# A nanobody against ribonuclease H from Idiomarina loihiensis

The target was ribonuclease H from Idiomarina loihiensis, a member of the enzyme family that cleaves the RNA strand of RNA–DNA hybrids.

Target sequence: MSNSKTVHLYTDGSCLGNPGPGGYGAVLEYGKHHKELSQGYRLTTNNRMEMLATIAGLRELKRSCHVILTTDSQYVKQGVEQWMHRWKQNGWRTSARKAVKNKDLWQQLDEEVNRHKVEWKWIKGHSGHKQNERCDELARDAATREPMLEDEGFGGE

Starting nanobody (VHH): QVQLVESGGGSVQAGGSLRLSCAASGRTDSIDWMAWFRQAPGKERENVAVIYIRKERTYYAESVKGRFTISRDNAKNTVYLQMNSLKPEDTAVYYCAAVGLEERPGGGPTATLYWGQGTQVTVSS

The site consisted mostly of loops. It included the target's nonpolar stretch from L16 to P21, the neighbors R42 and L43, and a C-terminal segment running from T144, in a helix, past the acidic E146 and E150 to F154 and G155. The starting nanobody met it with all three complementarity-determining regions (CDRs) and part of its framework.

Residues are numbered sequentially along each chain, not by an antibody scheme. All structures and binding outcomes described here were computed, and none was measured.

## 1. A111N

The edit A111N, in CDR3, was disfavored by the calculation relative to the starting design. Alanine had nestled against the target's P21, T144 and M148, with a hydrogen bond between its backbone and that of T144. With asparagine, no reliable binding pose emerged. A larger, polar side chain probably fitted this close, largely nonpolar space poorly.

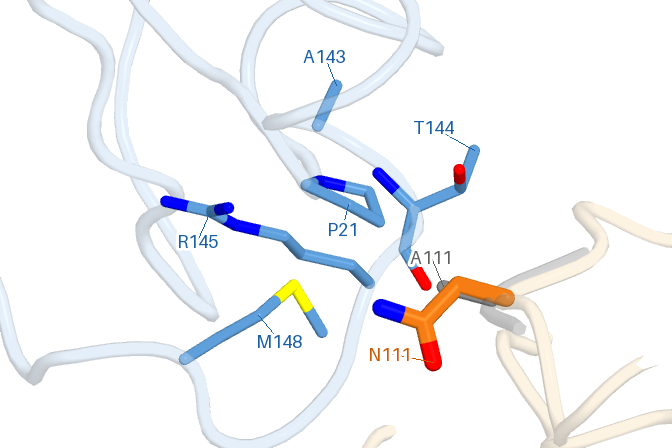
A111N laid onto the earlier design's pose, with the old side chain in gray, the new one in orange and target residues P21, A143, T144, R145 and M148 in blue. Dashes in these pictures mark polar contacts in a single prediction; the text follows the consensus of the predictions, so the two can differ.

## 2. V50T

Computed binding went down with V50T, in CDR2. Valine had only grazed the target's L43, yet the threonine design could not be placed with confidence. The two side chains are similar in shape, so the cost may have come from putting a hydroxyl in nonpolar surroundings.

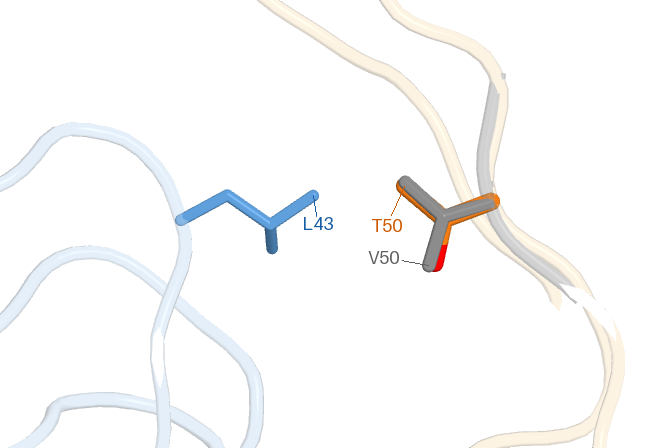
V50T laid onto the earlier design's pose, beside target residue L43.

## 3. K55Y

With K55Y, in CDR2, the nanobody was less likely to bind, by the model. Lysine had formed a salt bridge with the target's E150, whereas the tyrosine design had no well-defined pose. The edit both removed a charge and added a bulky ring, which may have been hard to accommodate.

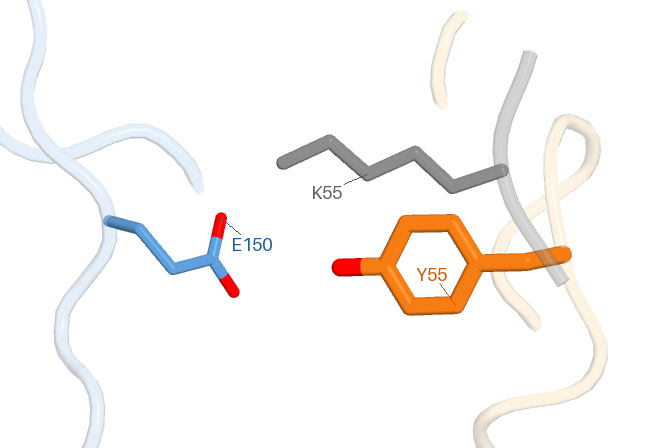
K55Y and target residue E150.

## 4. A111L

Predicted binding was reduced by A111L. Alanine's fit against the target's P21, T144 and M148 again gave way to an uncertain pose. Since nonpolar leucine was disfavored along with polar asparagine, size was the likelier shared problem.

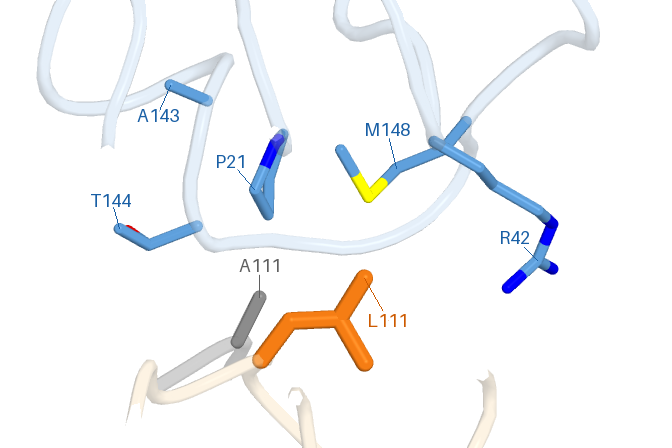
A111L among target residues P21, R42, A143, T144 and M148.

## 5. K55N

K55N left predicted binding about unchanged, and the starting nanobody remained the best design so far. Asparagine gave up the salt bridge to the target's E150 and found no lasting partner, while the binder's W33 lost contact with target P21. The salt bridge thus appeared dispensable, suggesting that the earlier tyrosine had been penalized for its ring.

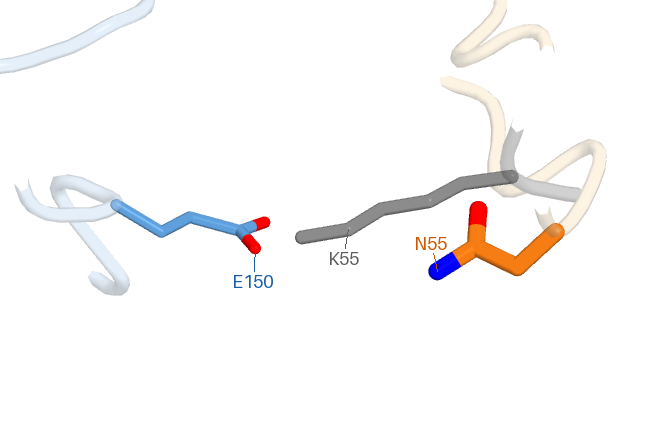
K55N and target residue E150.

## 6. Y52I

Computed binding went up with Y52I, in CDR2, and the edit was carried forward. Tyrosine had rested against the target's L43 and E150 and hydrogen-bonded to the latter. Isoleucine kept only the L43 contact. Meanwhile the binder's R54 gained a salt bridge with E150, although it also came near the like charge of target R42. A compact aliphatic side chain may have suited the leucine while leaving E150 open to a charged partner.

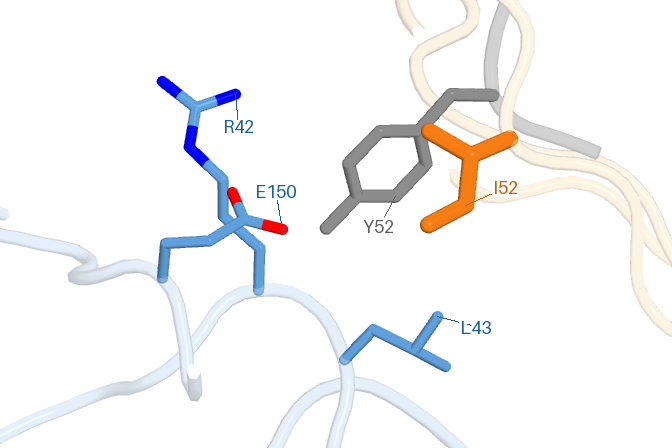
Y52I with target residues R42, L43 and E150.

## 7. P109Y

The calculation favored P109Y, in CDR3, which joined Y52I in the best design so far. Proline had lain against the target's E146, whereas tyrosine only skimmed the stretch from T144 to M148. These light contacts did not explain the gain. One possibility was that removing proline's backbone constraint let the loop settle better.

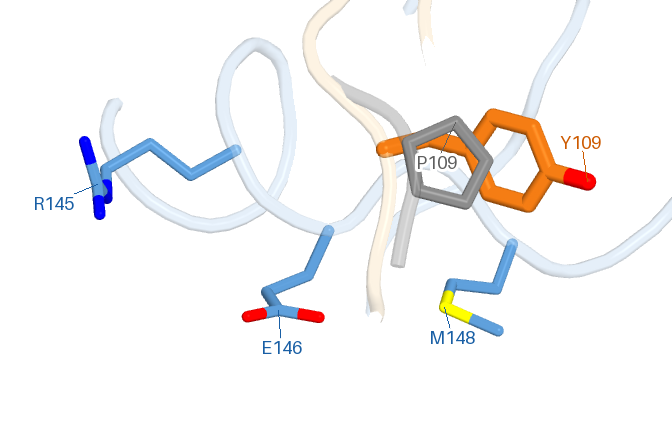
P109Y with target residues R145, E146 and M148.

## 8. R54G

R54G, in CDR2, reduced predicted binding and was not kept. Arginine had sat close to the target's positively charged R42, and glycine made no persistent contact. The binder's R57 gained a salt bridge with target E150, but I52 lost its contact with L43. Any relief from repulsion was perhaps outweighed by a looser loop and poorer nonpolar packing.

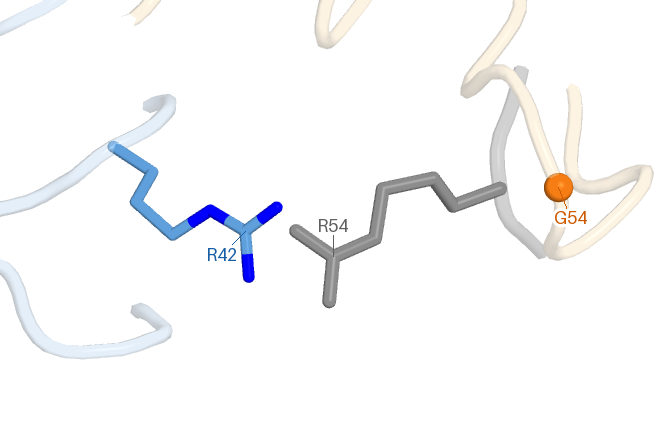
R54G and target residue R42.

## 9. A111G

Computed binding fell steeply with A111G. In the best design so far, alanine had touched the target's P21 and held the backbone hydrogen bond to T144; with glycine, the model found no dependable pose. Glycine can form the same bond, so the loss probably reflected the missing methyl group or added flexibility. The position seemed to tolerate neither more nor less than alanine.

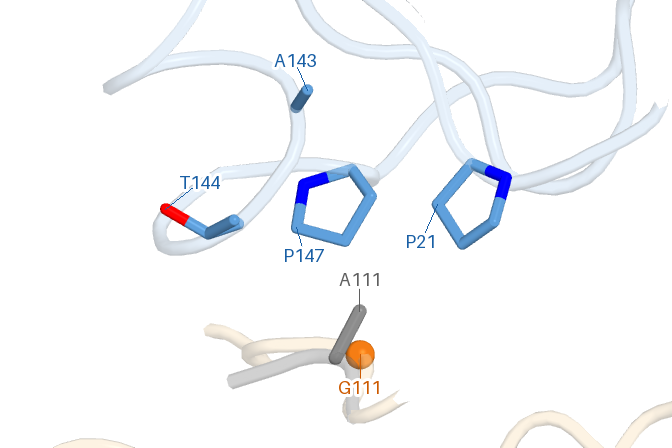
A111G laid onto the earlier design's pose, with target residues P21, A143, T144 and P147.

## 10. E102Y

E102Y, in CDR3, made little difference to computed binding and was set aside. Neither glutamate nor tyrosine engaged the target consistently, which may be why such different side chains were interchangeable.

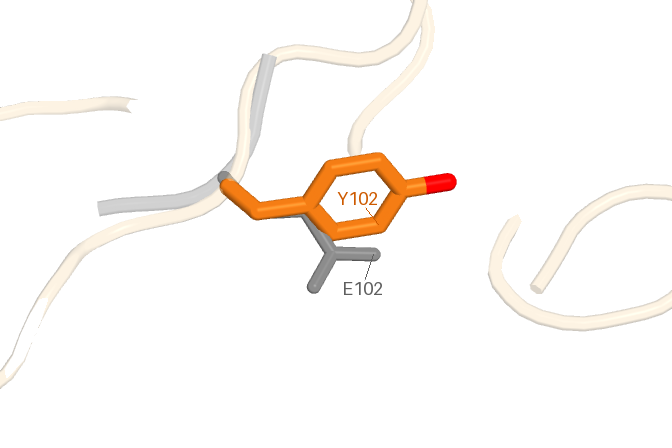
E102Y, with no target residue close enough to be drawn.

## 11. R104K

The CDR3 edit R104K was disfavored by the calculation. Arginine had formed a salt bridge with the target's E146 and a hydrogen bond to the backbone of R145, despite that residue's like charge. Lysine sustained neither, and a new salt bridge between binder K55 and target E152 did not compensate. Beyond charge, the position apparently called for arginine's longer reach and broader array of hydrogen-bond donors.

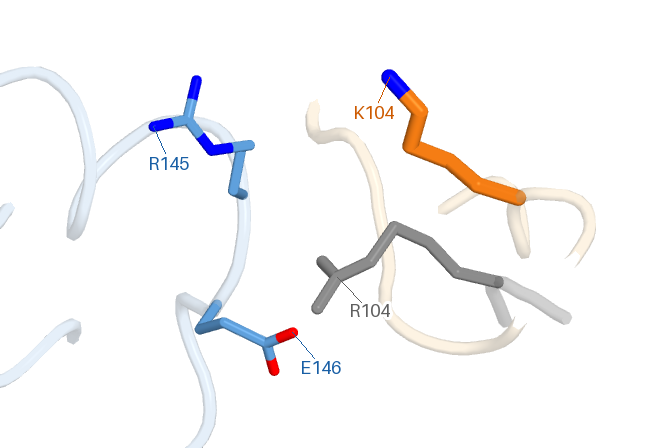
R104K with target residues R145 and E146.

## 12. I52F

I52F made the design less likely to bind, by the model, so isoleucine stayed. Phenylalanine retained the contact with the target's L43 and extended to R42. Elsewhere, binder R57 paired with target E150, R104 leaned on target R145, and K55 replaced R54 near R42's like charge. The framework's F37 lost contact with target G17. Since isoleucine had outperformed both tyrosine and phenylalanine, a ring here may have disturbed the wider fit.

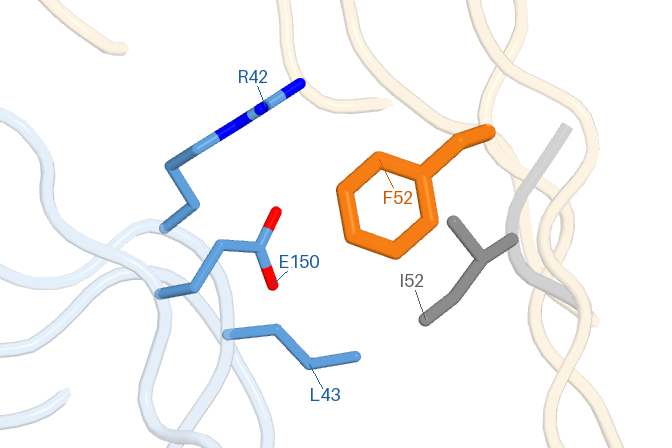
I52F with target residues R42, L43 and E150.

## 13. T110I

Predicted binding was essentially unchanged by T110I, in CDR3, and the edit was dropped. Threonine had brushed the target's T144 and R145, and isoleucine brushed only T144. A salt bridge appeared between binder K55 and target E152 without evident benefit. The side chain at 110 seemed too peripheral for added hydrophobicity to matter.

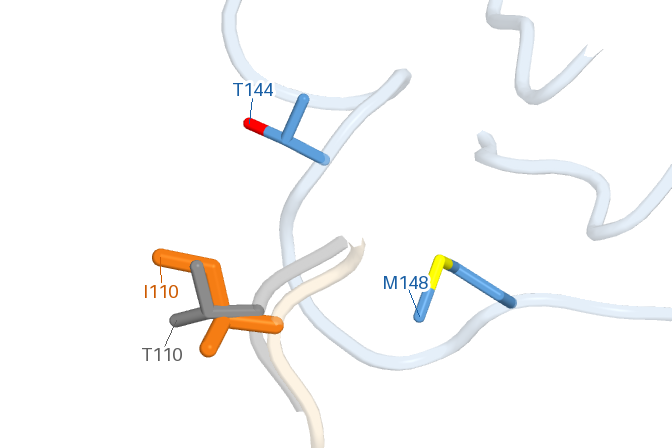
T110I with target residues T144 and M148.

## 14. E103R

E103R, in CDR3, improved predicted binding and was carried forward with Y52I+P109Y. Neither residue stayed in touch with the target, so direct contacts offered no explanation. The charge reversal might have suited the acidic segment around the target's E146 and E150 at long range, or altered the loop's preferred shape.

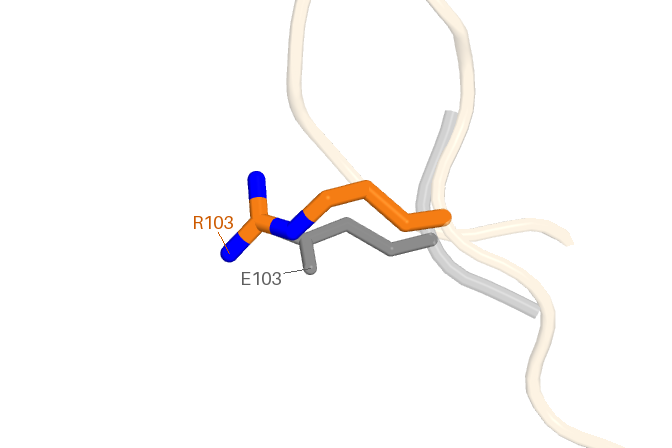
E103R, with no target residue near enough to be shown.

## 15. Y59I

The calculation was indifferent to Y59I, in CDR2, and tyrosine was retained. Isoleucine lay against the target's F154 and G155, as tyrosine had. Hydrogen bonds appeared from binder R57 to the backbones of those residues, and from the Y109 backbone to target E146, with no net gain. This patch apparently did not require an aromatic partner.

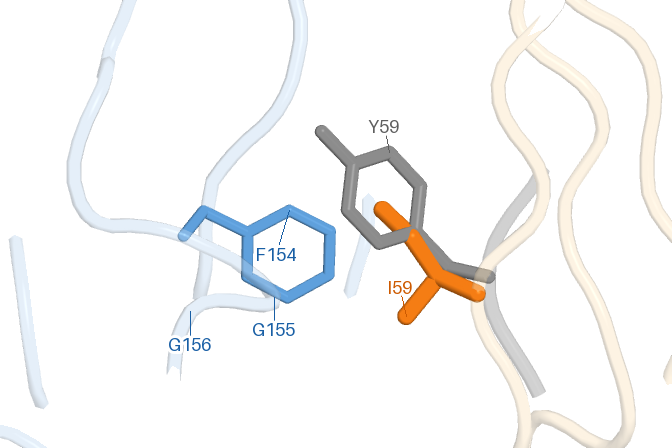
Y59I with target residues F154, G155 and G156.

## 16. V99L

Computed binding rose with V99L, in CDR3, which became part of the best design so far. Valine had contacted the target's P21, and leucine reached R42 as well. The binder's V50 closed onto target L43, while A111 exchanged its contact with P21 for T144 and M148. Binder R54 no longer pressed against R42, and R104 was no longer close to the like charge of R145. The extra carbon plausibly filled a gap and helped seat the surrounding residues.

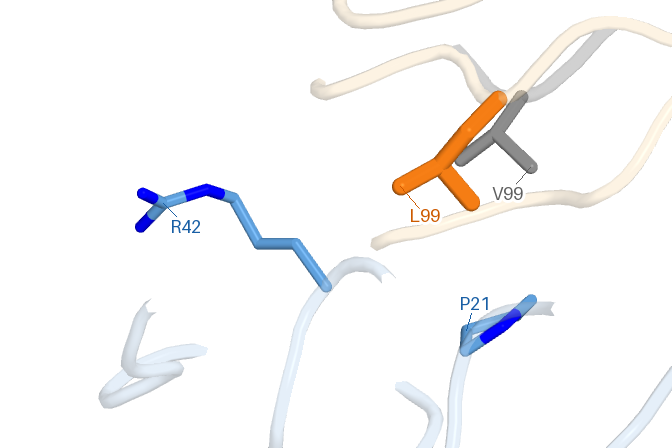
V99L with target residues P21 and R42.

## 17. Y59F

With Y59F, predicted binding stayed about level, and the edit was not adopted. Phenylalanine preserved tyrosine's contacts with the target's F154 and G155. As with isoleucine, nonpolar bulk seemed sufficient and the hydroxyl unnecessary.

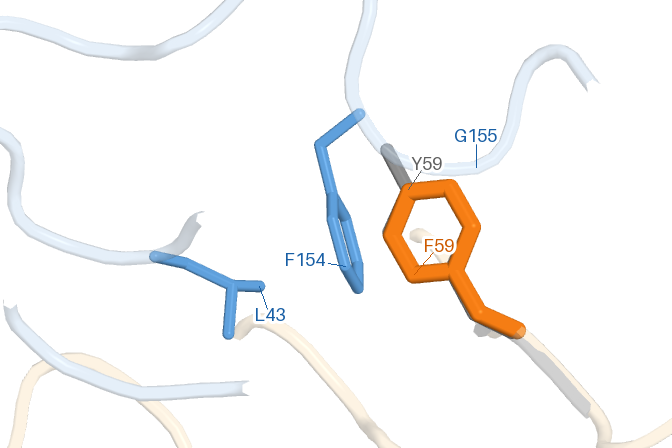
Y59F with target residues L43, F154 and G155.

## 18. Y109K

Y109K left the design about as likely to bind, by the model, and tyrosine stayed. By this stage Y109 rested against the target's E146 and M148, with a hydrogen bond between its backbone and that of E146. Lysine lost the packing but kept this bond and added another backbone hydrogen bond to E146, while binder R104 again approached target R145. That such different side chains served equally suggested that the earlier gain had come from replacing proline.

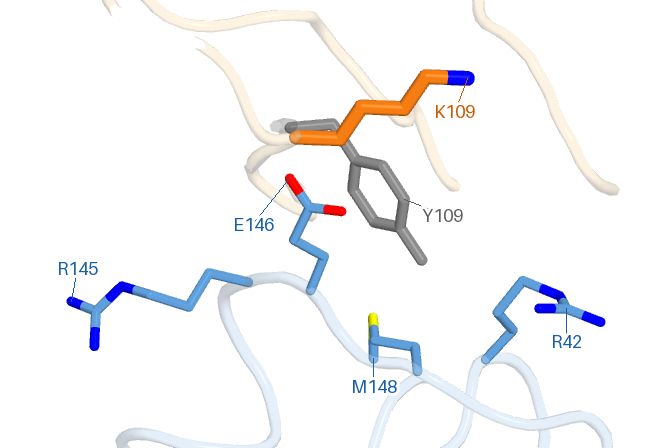
Y109K with target residues R42, R145, E146 and M148.

## The final design

The best design overall carried Y52I+V99L+E103R+P109Y. Its predicted binding was far better than that of the starting nanobody, and its interface was modelled with confidence.

Final sequence: QVQLVESGGGSVQAGGSLRLSCAASGRTDSIDWMAWFRQAPGKERENVAVIIIRKERTYYAESVKGRFTISRDNAKNTVYLQMNSLKPEDTAVYYCAALGLERRPGGGYTATLYWGQGTQVTVSS

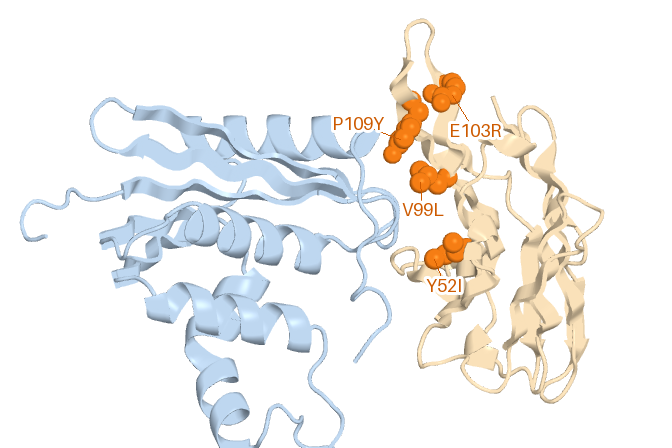
The whole final complex, with the target in pale blue, the binder in pale orange and the side chains that differ from the start as orange spheres.

## What this target wants from a binder

The predictions favored closely sized aliphatic side chains: isoleucine at binder position 52 and valine at 50 against the target's L43, leucine at 99 against P21 and R42, and alanine at 111 against T144 and M148. They also favored arginine at 54, 103 and 104 over the alternatives tried. Position 109, bonded through its backbone to target E146, accepted tyrosine or lysine, and position 59 accepted tyrosine, phenylalanine or isoleucine against F154 and G155.

Other parts of the modelled interface were never edited, so their contributions remained untested. These included the salt bridges from binder D32 to target R42 and from E62 to K98, the contacts of binder W33 with G20, R42 and L43, and those of binder F37, N47, L113 and W115 with the target loop from L16 to P21.

The predictions argued most strongly against glycine at 111. They also disfavored larger residues there, aromatic rings at 52, tyrosine at 55, threonine at 50, glycine at 54, glutamate at 103, lysine at 104 and proline at 109.